The starting design is a nanobody set against a bacterial DUF448 domain-containing protein.

Target: MPNRSSKAGHIPQRTCVVCRKKSDKRKLMRFVLLDFEIVFDLNCDIKKRGYYVCDDNNCLQKLEKRVKKILRGRS

Starting nanobody: QVQLQESGGGLVQAGGSLTLSCAVSGLISIIKVTGWFRQAPGKEREFVAAISKGGLMKYYTDSVKGRFTISRDNAKNTVFLQMNSLKPEDTAVYYCAASEDMGRPGWTSEEEYPYWGQGTQVTVSS

Structure prediction before any mutation:
Amino acid sequence: MPNRSSKAGHIPQRTCVVCRKKSDKRKLMRFVLLDFEIVFDLNCDIKKRGYYVCDDNNCLQKLEKRVKKILRGRS
Amino acid sequence: QVQLQESGGGLVQAGGSLTLSCAVSGLISIIKVTGWFRQAPGKEREFVAAISKGGLMKYYTDSVKGRFTISRDNAKNTVFLQMNSLKPEDTAVYYCAASEDMGRPGWTSEEEYPYWGQGTQVTVSS
């Protein structure tokens, strides 16, 4: 019987801001926005809203453009 | 094919500030990440900070978070490391390095950086 990931060993799911796929938090890079800059926070030490991106070049190379678009839309 | 030249090193008292510069030249279009490493006497070279070509993606090693700021001026193809609140433990040769890869190993692992400068000495006296 398959074990549901949320019951036996819950691992939080987070969404990549670039590709929009939901993945195990441990497979993603956490970053915060400080003065509109993307600062990676892999130890989860910074007490700010966290955002997540896939740990691969396809998502990382698109991250700056995606964040700029999000920030422009909010202003 | 890519050349890196550091400058701005020197002697500074603890608590002081210093700005390092890294001029990047040659085939710069292939570079995705530029970073700083440092090597203290008797220690292995360690990652300090890195910045994406676009200038918005940054990563810092824990010991320098809040004290060091990496930035870049793309018009001059120059990357800066502003070092504030310097400690004797920051004494090292600082190296600028550049990578063609944006993945996590390409940011913090020196083996993923094919291009290196000659280094600039930073000495922090107590």
């Amino acid at each position: 019987m398959p074990n549901r990931s949320s019951k036996a060993g819950h691992i939080p799911q987070r969404t990549c801001v670039v590709c929009r796929k939901k993945s195990d938090k441990r497979k993603l890079m956490r970053f915060v926005l400080l003065d509109f800059e993307i600062v990676f926070d892999l130890n989860c030490d910074i007490k700010k809203r966290g955002y997540y991106v896939c740990d691969d070049n396809n998502c990382l190379q698109k991250l700056e453009k995606r964040v700029k678009k999000i920030l422009r839309g909010r202003s | 094919q890519v050349q890196l030249q550091e400058s701005g090193g020197g002697l500074v008292q603890a608590g002081g500030s210093l700005t390092l510069s890294c001029a990047v030249s040659g085939l710069i279009s292939i570079i995705k990440v530029t970073g700083w490493f440092r090597q203290a006497p008797g220690k292995e070279r360690e990652f300090v900070a890195a910045i994406s070509k676009g200038g918005l993606m940054k990563y810092y090693t824990d010991s320098v978070k809040g004290r060091f700021t990496i930035s870049r001026d793309n018009a001059k193809n120059t990357v800066f490391l502003q070092m504030n609140s310097l400690k004797p433990e920051d004494t090292a040769v600082y190296y600028c390095a550049a990578s063609e890869d944006m993945g996590r190993p390409g940011w913090t692992s020196e083996e993923e950086y094919p291009y290196w400068g000659q280094g600039t000495q930073v000495t922090v006296s107590s």

Residues are numbered sequentially along each chain, not by an antibody scheme. Every structure and outcome here is a computed prediction, untested by experiment.

The binder's CDR2 lies along a target strand, where L56 and K58 pair backbone to backbone with target I38 and F40, and K58 forms a salt bridge with target E37. Binder M57 rests among target I38, F40, L63 and E64, and binder Y59 against target F40 and L42. CDR3 reaches the helix bearing target N57, L60 and Q61, while its R104 forms a salt bridge with target D55. Each variant is compared with the template, the best design so far, and all edits are in the binder.

What happens when S52I puts a branched hydrocarbon in place of a small polar side chain in CDR2?

Prediction: The variant binds more tightly and becomes the template. Serine hydrogen-bonded to target E64, whereas isoleucine only grazes it. Binder M57 also loses its backbone bond to E64, but binder G54 gains one, and binder K53 now leans on target Q61 and bonds to its backbone. The benefit may come from the loop resettling against the helix.

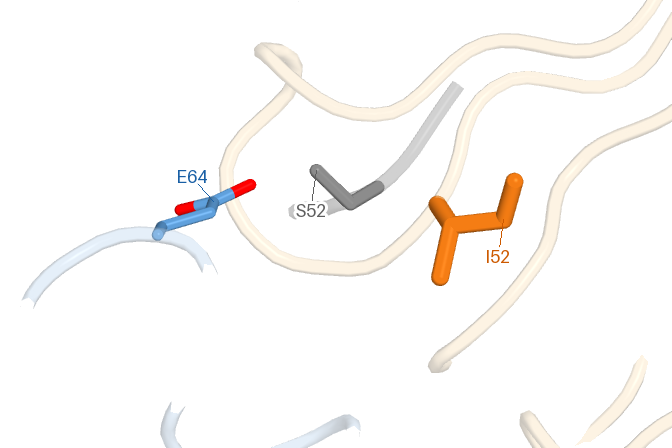
S52I beside target E64, with the old side chain gray, the new one orange and target residues blue. Only one of the repeated predictions is pictured each time, with dashes for its possible hydrogen bonds; the text goes by what most predictions agree on, which may be fewer bonds.

What follows from K58R in CDR2 with D101E in CDR3, both of which keep their charge?

Prediction: Binding is weaker, so the template stays. Arginine retains lysine's salt bridge to target E37 and its backbone pairing with I38 and F40. Glutamate loses the faint touch that aspartate had with target N57. These small differences do not explain the result, and neither edit can be blamed alone.

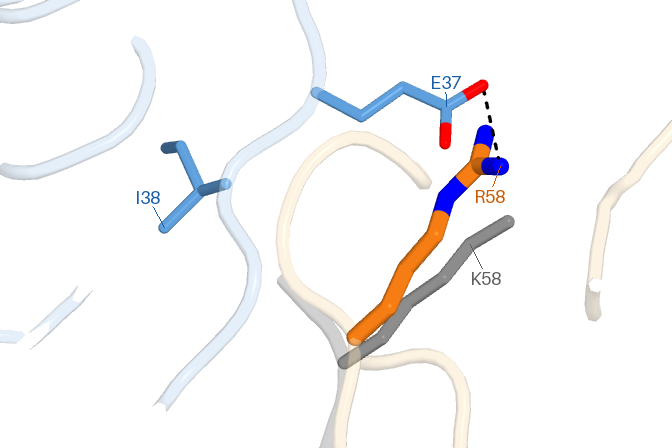
K58R with target E37 and I38.

How does G103R, which adds a long, positive side chain to CDR3, fare?

Prediction: It strengthens binding and is carried forward. Glycine only brushed target D55 and N57, while arginine lies against D55, D56 and N57. Its reach and charge plausibly suit this acidic loop, enough to outweigh the loss of binder R104's salt bridge to D55.

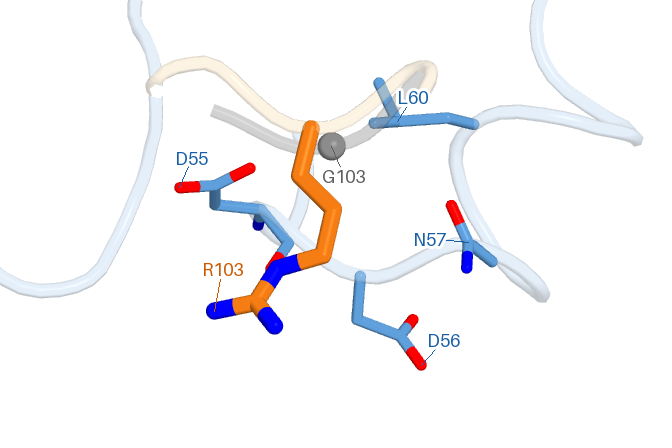
G103R with target D55, D56, N57 and L60.

And if G55K adds a positive side chain to CDR2?

Prediction: Binding is essentially unchanged, and the edit is not kept. Lysine makes the same backbone hydrogen bond to target E64 as glycine, without forming a salt bridge. Binder I52 gains contact with target F40, while binder G54 loses its bond to E64. A nearby opposite charge does not guarantee a pairing.

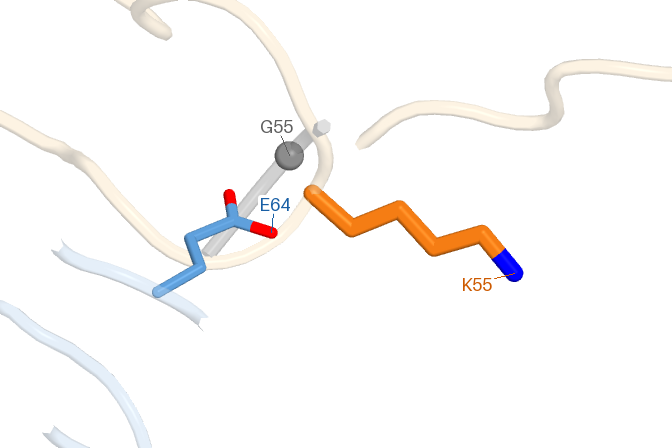
G55K beside target E64.

What does Y113R, an aromatic ring exchanged for a charge in CDR3, do?

Prediction: The variant binds about as well as the template, which stays. Neither residue has a lasting contact with the target, which probably explains the indifference. Binder M102 gains a backbone hydrogen bond to target N57, to no evident advantage.

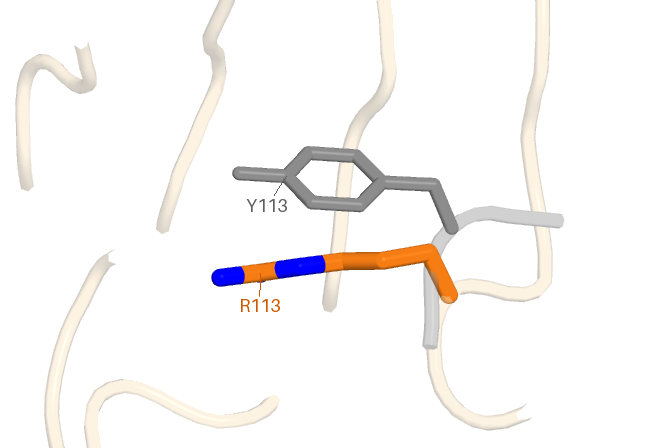
Y113R, with no target residue close enough to be drawn.

What comes of L56F, which puts an aromatic ring into CDR2?

Prediction: This variant binds worse and is set aside. Phenylalanine keeps the backbone pairing with target I38 and still touches target E64, but loses leucine's backbone hydrogen bond to E64. Binder G54 and G55 lose theirs too, and binder M57 no longer rests on E64. The ring seems to disturb how the loop meets the helix.

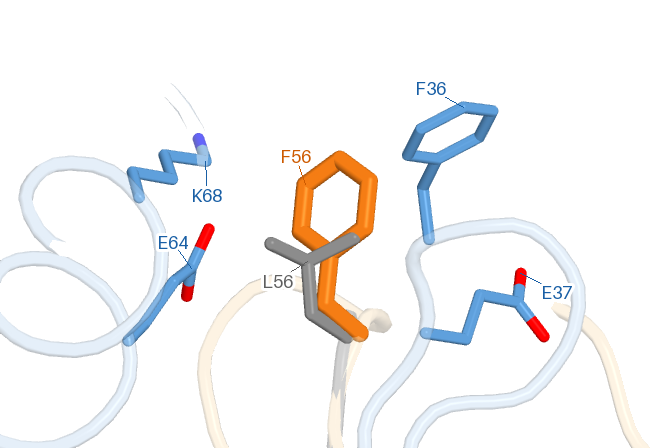
L56F with target F36, E37, E64 and K68.

What if I52S restores the original CDR2 serine while P114A removes a CDR3 proline?

Prediction: Binding is stronger, and both edits enter the template. Serine regains its hydrogen bond to target E64, as does the backbone of binder M57. Binder L56 meets target K68, and binder R104 bonds to the backbone of target L28. In exchange, binder K53 stops leaning on target Q61, and binder G54 and G55 lose their bonds to E64.

Position 114 has no stable target contact as either residue, so any effect there is presumably indirect. The credit cannot be divided, but since isoleucine was favored earlier, the preference at 52 may depend on the rest of the binder.

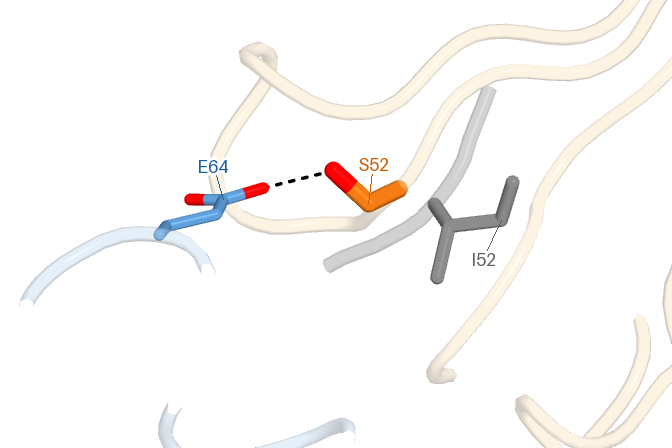
I52S beside target E64.

What is the effect of G55P, which swaps the most flexible residue for the most constrained in CDR2?

Prediction: The variant binds better and takes over as the template. Glycine by now only skimmed target E64, whereas proline sits against target Q61, and framework K65 of the binder gains contact with target I46. Binder S52 loses its bond to E64, and binder L56 loses both its pairing with target I38 and its close fit against E64. Proline may hold the turn in a shape that suits the helix, making up for those losses.

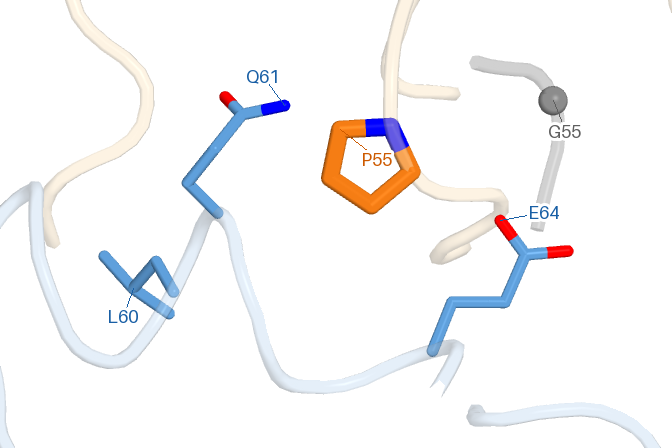
G55P with target L60, Q61 and E64, the old binder laid onto the new pose.

What happens when Y59F removes a hydroxyl from CDR2?

Prediction: Binding weakens, and tyrosine stays. Both rings lie against target F40 and L42, so the contacts offer no explanation. The hydroxyl may help in some less direct way, perhaps by suiting a partly exposed site.

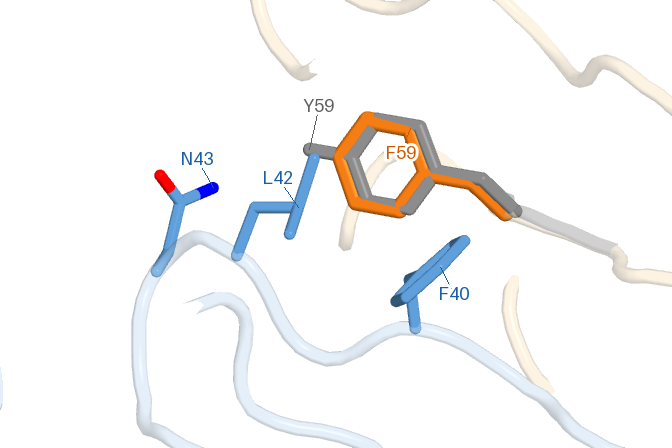
Y59F with target F40, L42 and N43.

How does the CDR2 turn respond to P55I?

Prediction: The variant binds far more weakly and is dropped. Proline's contact with target Q61 disappears, and isoleucine makes only a glancing one with target E64. Hydrophobicity alone appears insufficient here. The branched side chain may fit the turn poorly, and it lacks proline's backbone constraint.

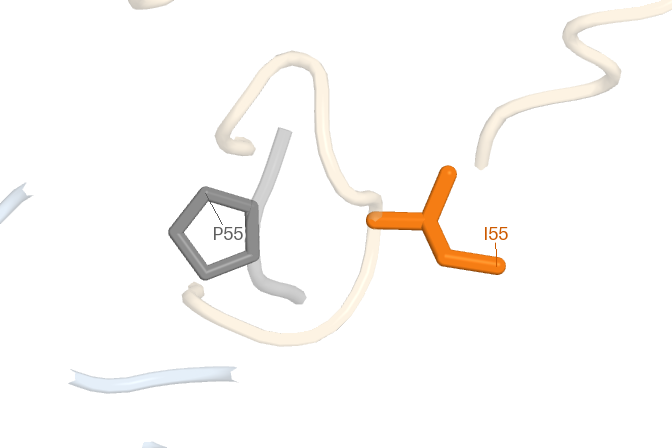
P55I, the old binder laid onto the new pose, with no target residue close enough to be drawn.

What about Y59F in CDR2 together with R103H in CDR3?

Prediction: Binding is much weaker, and neither edit is kept. In the template, Y59 covers target F40 and L42, and R103 extends over target D55, D56, N57 and L60. The variant cannot be placed reliably, so its contacts are unknown. Y59F alone cost less, which suggests that the shorter, mostly neutral histidine adds to the harm beside the acidic loop.

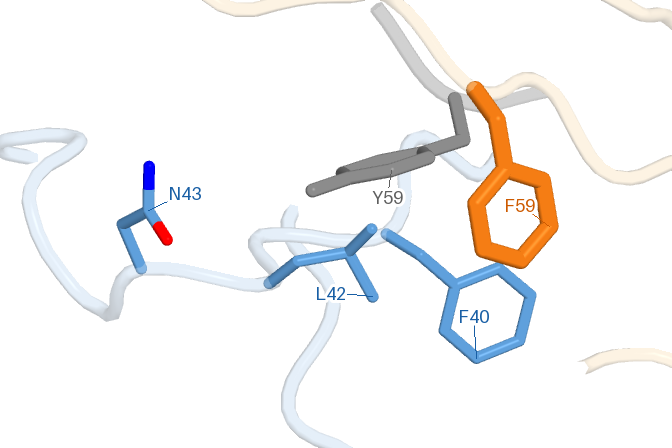
Y59F with target F40, L42 and N43.

Where does L56M in CDR2, combined with R104T in CDR3, lead?

Prediction: The pair greatly weakens binding, so the template stands. Methionine keeps the backbone bond to target E64 and adds contact with target E37, while binder P55 and M57 gain contacts with target E64 and L60, respectively. Threonine keeps the backbone bond to target D55 and adds another bond to it, but lacks arginine's hydrogen bond to the backbone of target L28 and its contacts with M29 and L42. That lost reach is a plausible cause, though the edits are not separated.

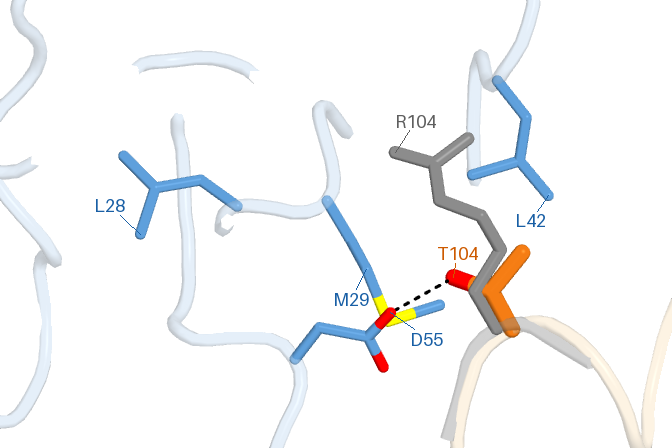
R104T with target L28, M29, L42 and D55.

What does L56F do now that proline precedes it in CDR2?

Prediction: Again the variant binds worse, and leucine stays. This time the backbone bond to target E64 survives, and phenylalanine touches target E37. Binder G54 bonds to target Q61 and binder P55 meets target E64, while binder M57 trades target L63 for L60. In both templates the ring alters its neighbors' contacts, suggesting that it is an awkward fit for the loop.

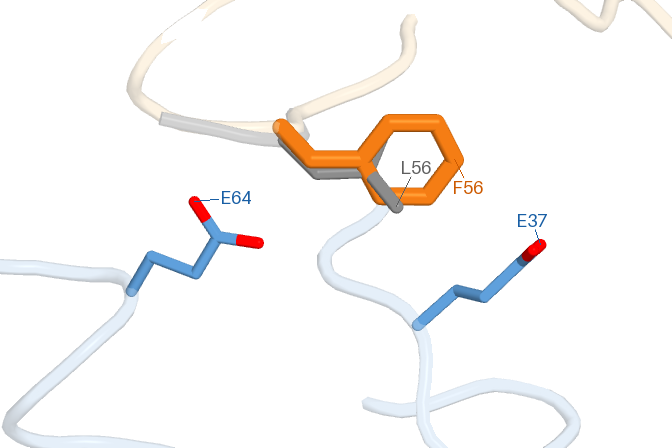
L56F with target E37 and E64.

What results from R104H and W107K, both in CDR3?

Prediction: The variant binds far worse and is not carried forward. Histidine keeps contact with target M29, reaches F40 and L60 and hydrogen-bonds to D55, but gives up arginine's hold on L28 and L42. Tryptophan lay against target F40, whereas lysine merely brushes D55.

CDR2 shifts as well: P55 moves from target Q61 to E64, L56 meets target E37 but loses its bond to E64, and M57 leaves target L63. Binder D62 gains a bond to target N43. Losing either arginine's reach or tryptophan's broad nonpolar face could account for the decline.

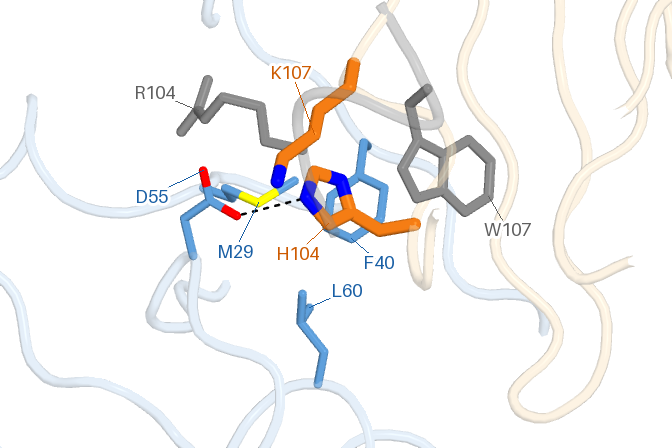
R104H and W107K with target M29, F40, D55 and L60, the old binder laid onto the new pose.

How does M102L, one nonpolar side chain for another in CDR3, turn out?

Prediction: Binding stays about the same, and methionine is retained. Leucine rests against target L60 and Q61 just as methionine does, although binder R103 loses contact with target N57. Either side chain appears able to cover this patch of helix.

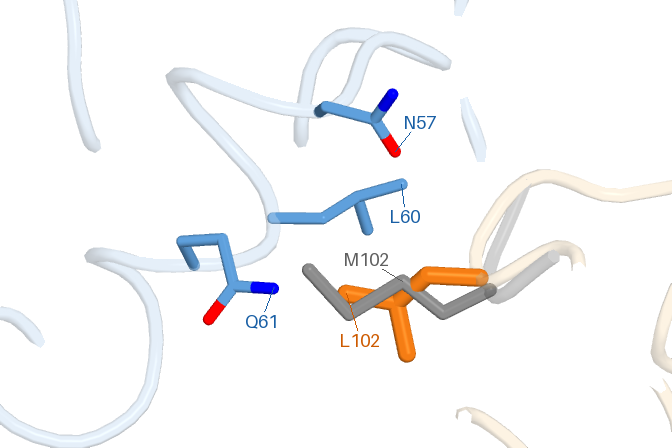
M102L with target N57, L60 and Q61.

What happens when G54Y gives this CDR2 position an aromatic side chain?

Prediction: Binding becomes much weaker, so glycine stays. Glycine lightly touched target E64, while tyrosine finds no consistent partner. Binder L56 loses its backbone bond to E64, and binder M57 loses target L63. The turn may need glycine's small size or its freedom to adopt unusual backbone angles.

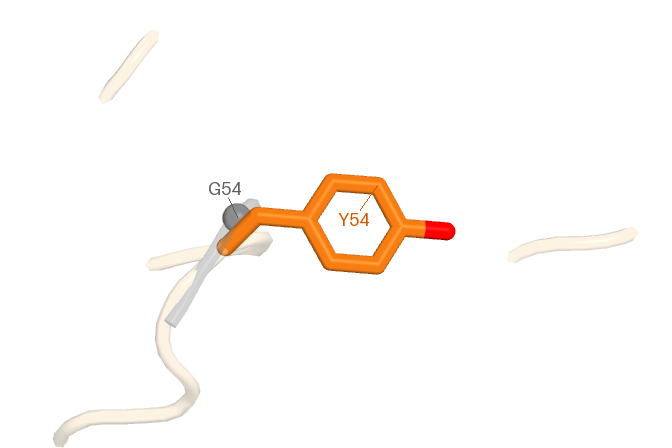
G54Y, with no target residue close enough to be drawn.

And what of Y59W, which enlarges the ring in CDR2?

Prediction: The variant binds much worse, leaving the template unchanged. Tyrosine lay against target F40 and L42, but with tryptophan no dependable pose emerges. Since phenylalanine also fell short, this site seems to favor tyrosine's particular size and polarity.

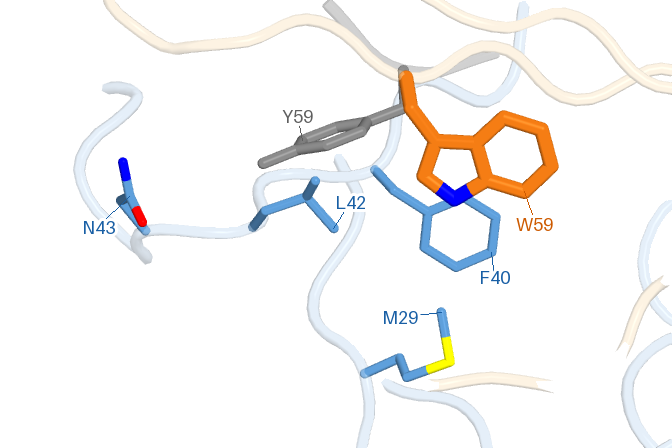
Y59W with target M29, F40, L42 and N43.

The best design overall is the template established by G55P. It differs from the start by G55P, G103R and P114A, has a confidently modelled interface, and is predicted to bind far more tightly.

Final nanobody: QVQLQESGGGLVQAGGSLTLSCAVSGLISIIKVTGWFRQAPGKEREFVAAISKGPLMKYYTDSVKGRFTISRDNAKNTVFLQMNSLKPEDTAVYYCAASEDMRRPGWTSEEEYAYWGQGTQVTVSS

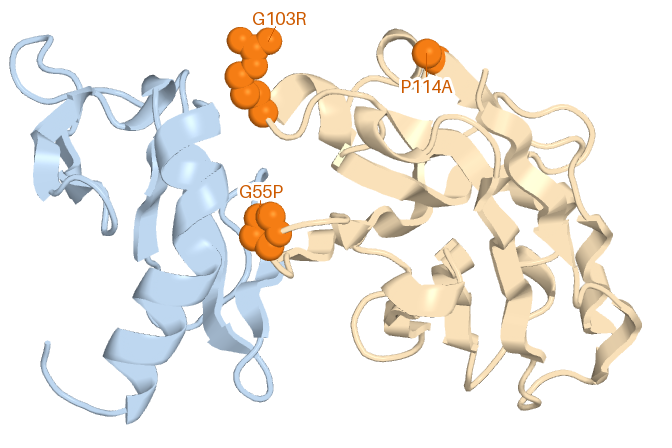
The whole final complex, with the target pale blue, the binder pale orange and the side chains that differ from the start as orange spheres.

What, then, does this target want from a binder? The predictions favor a CDR2 that pairs with the target strand through the backbone of K58, whose side chain meets target E37. Beside it, binder M57 covers target I38, F40 and L63, and binder Y59 covers target F40 and L42. Against the helix, they favor glycine at binder position 54, proline at 55 and leucine at 56. In the framework, Y60 rests on target V39, and K65 forms a salt bridge with target D45.

In CDR3, the predictions favor methionine or leucine at 102 against target L60 and Q61, and arginine at 103 along the acidic D55 and D56. They also support keeping R104, which reaches target L28, M29 and L42, and W107 on target F40, though these were changed only in paired edits. They disfavor aromatic rings at 54 and 56, isoleucine at 55, phenylalanine or tryptophan at 59, and combinations that shorten either CDR3 arginine.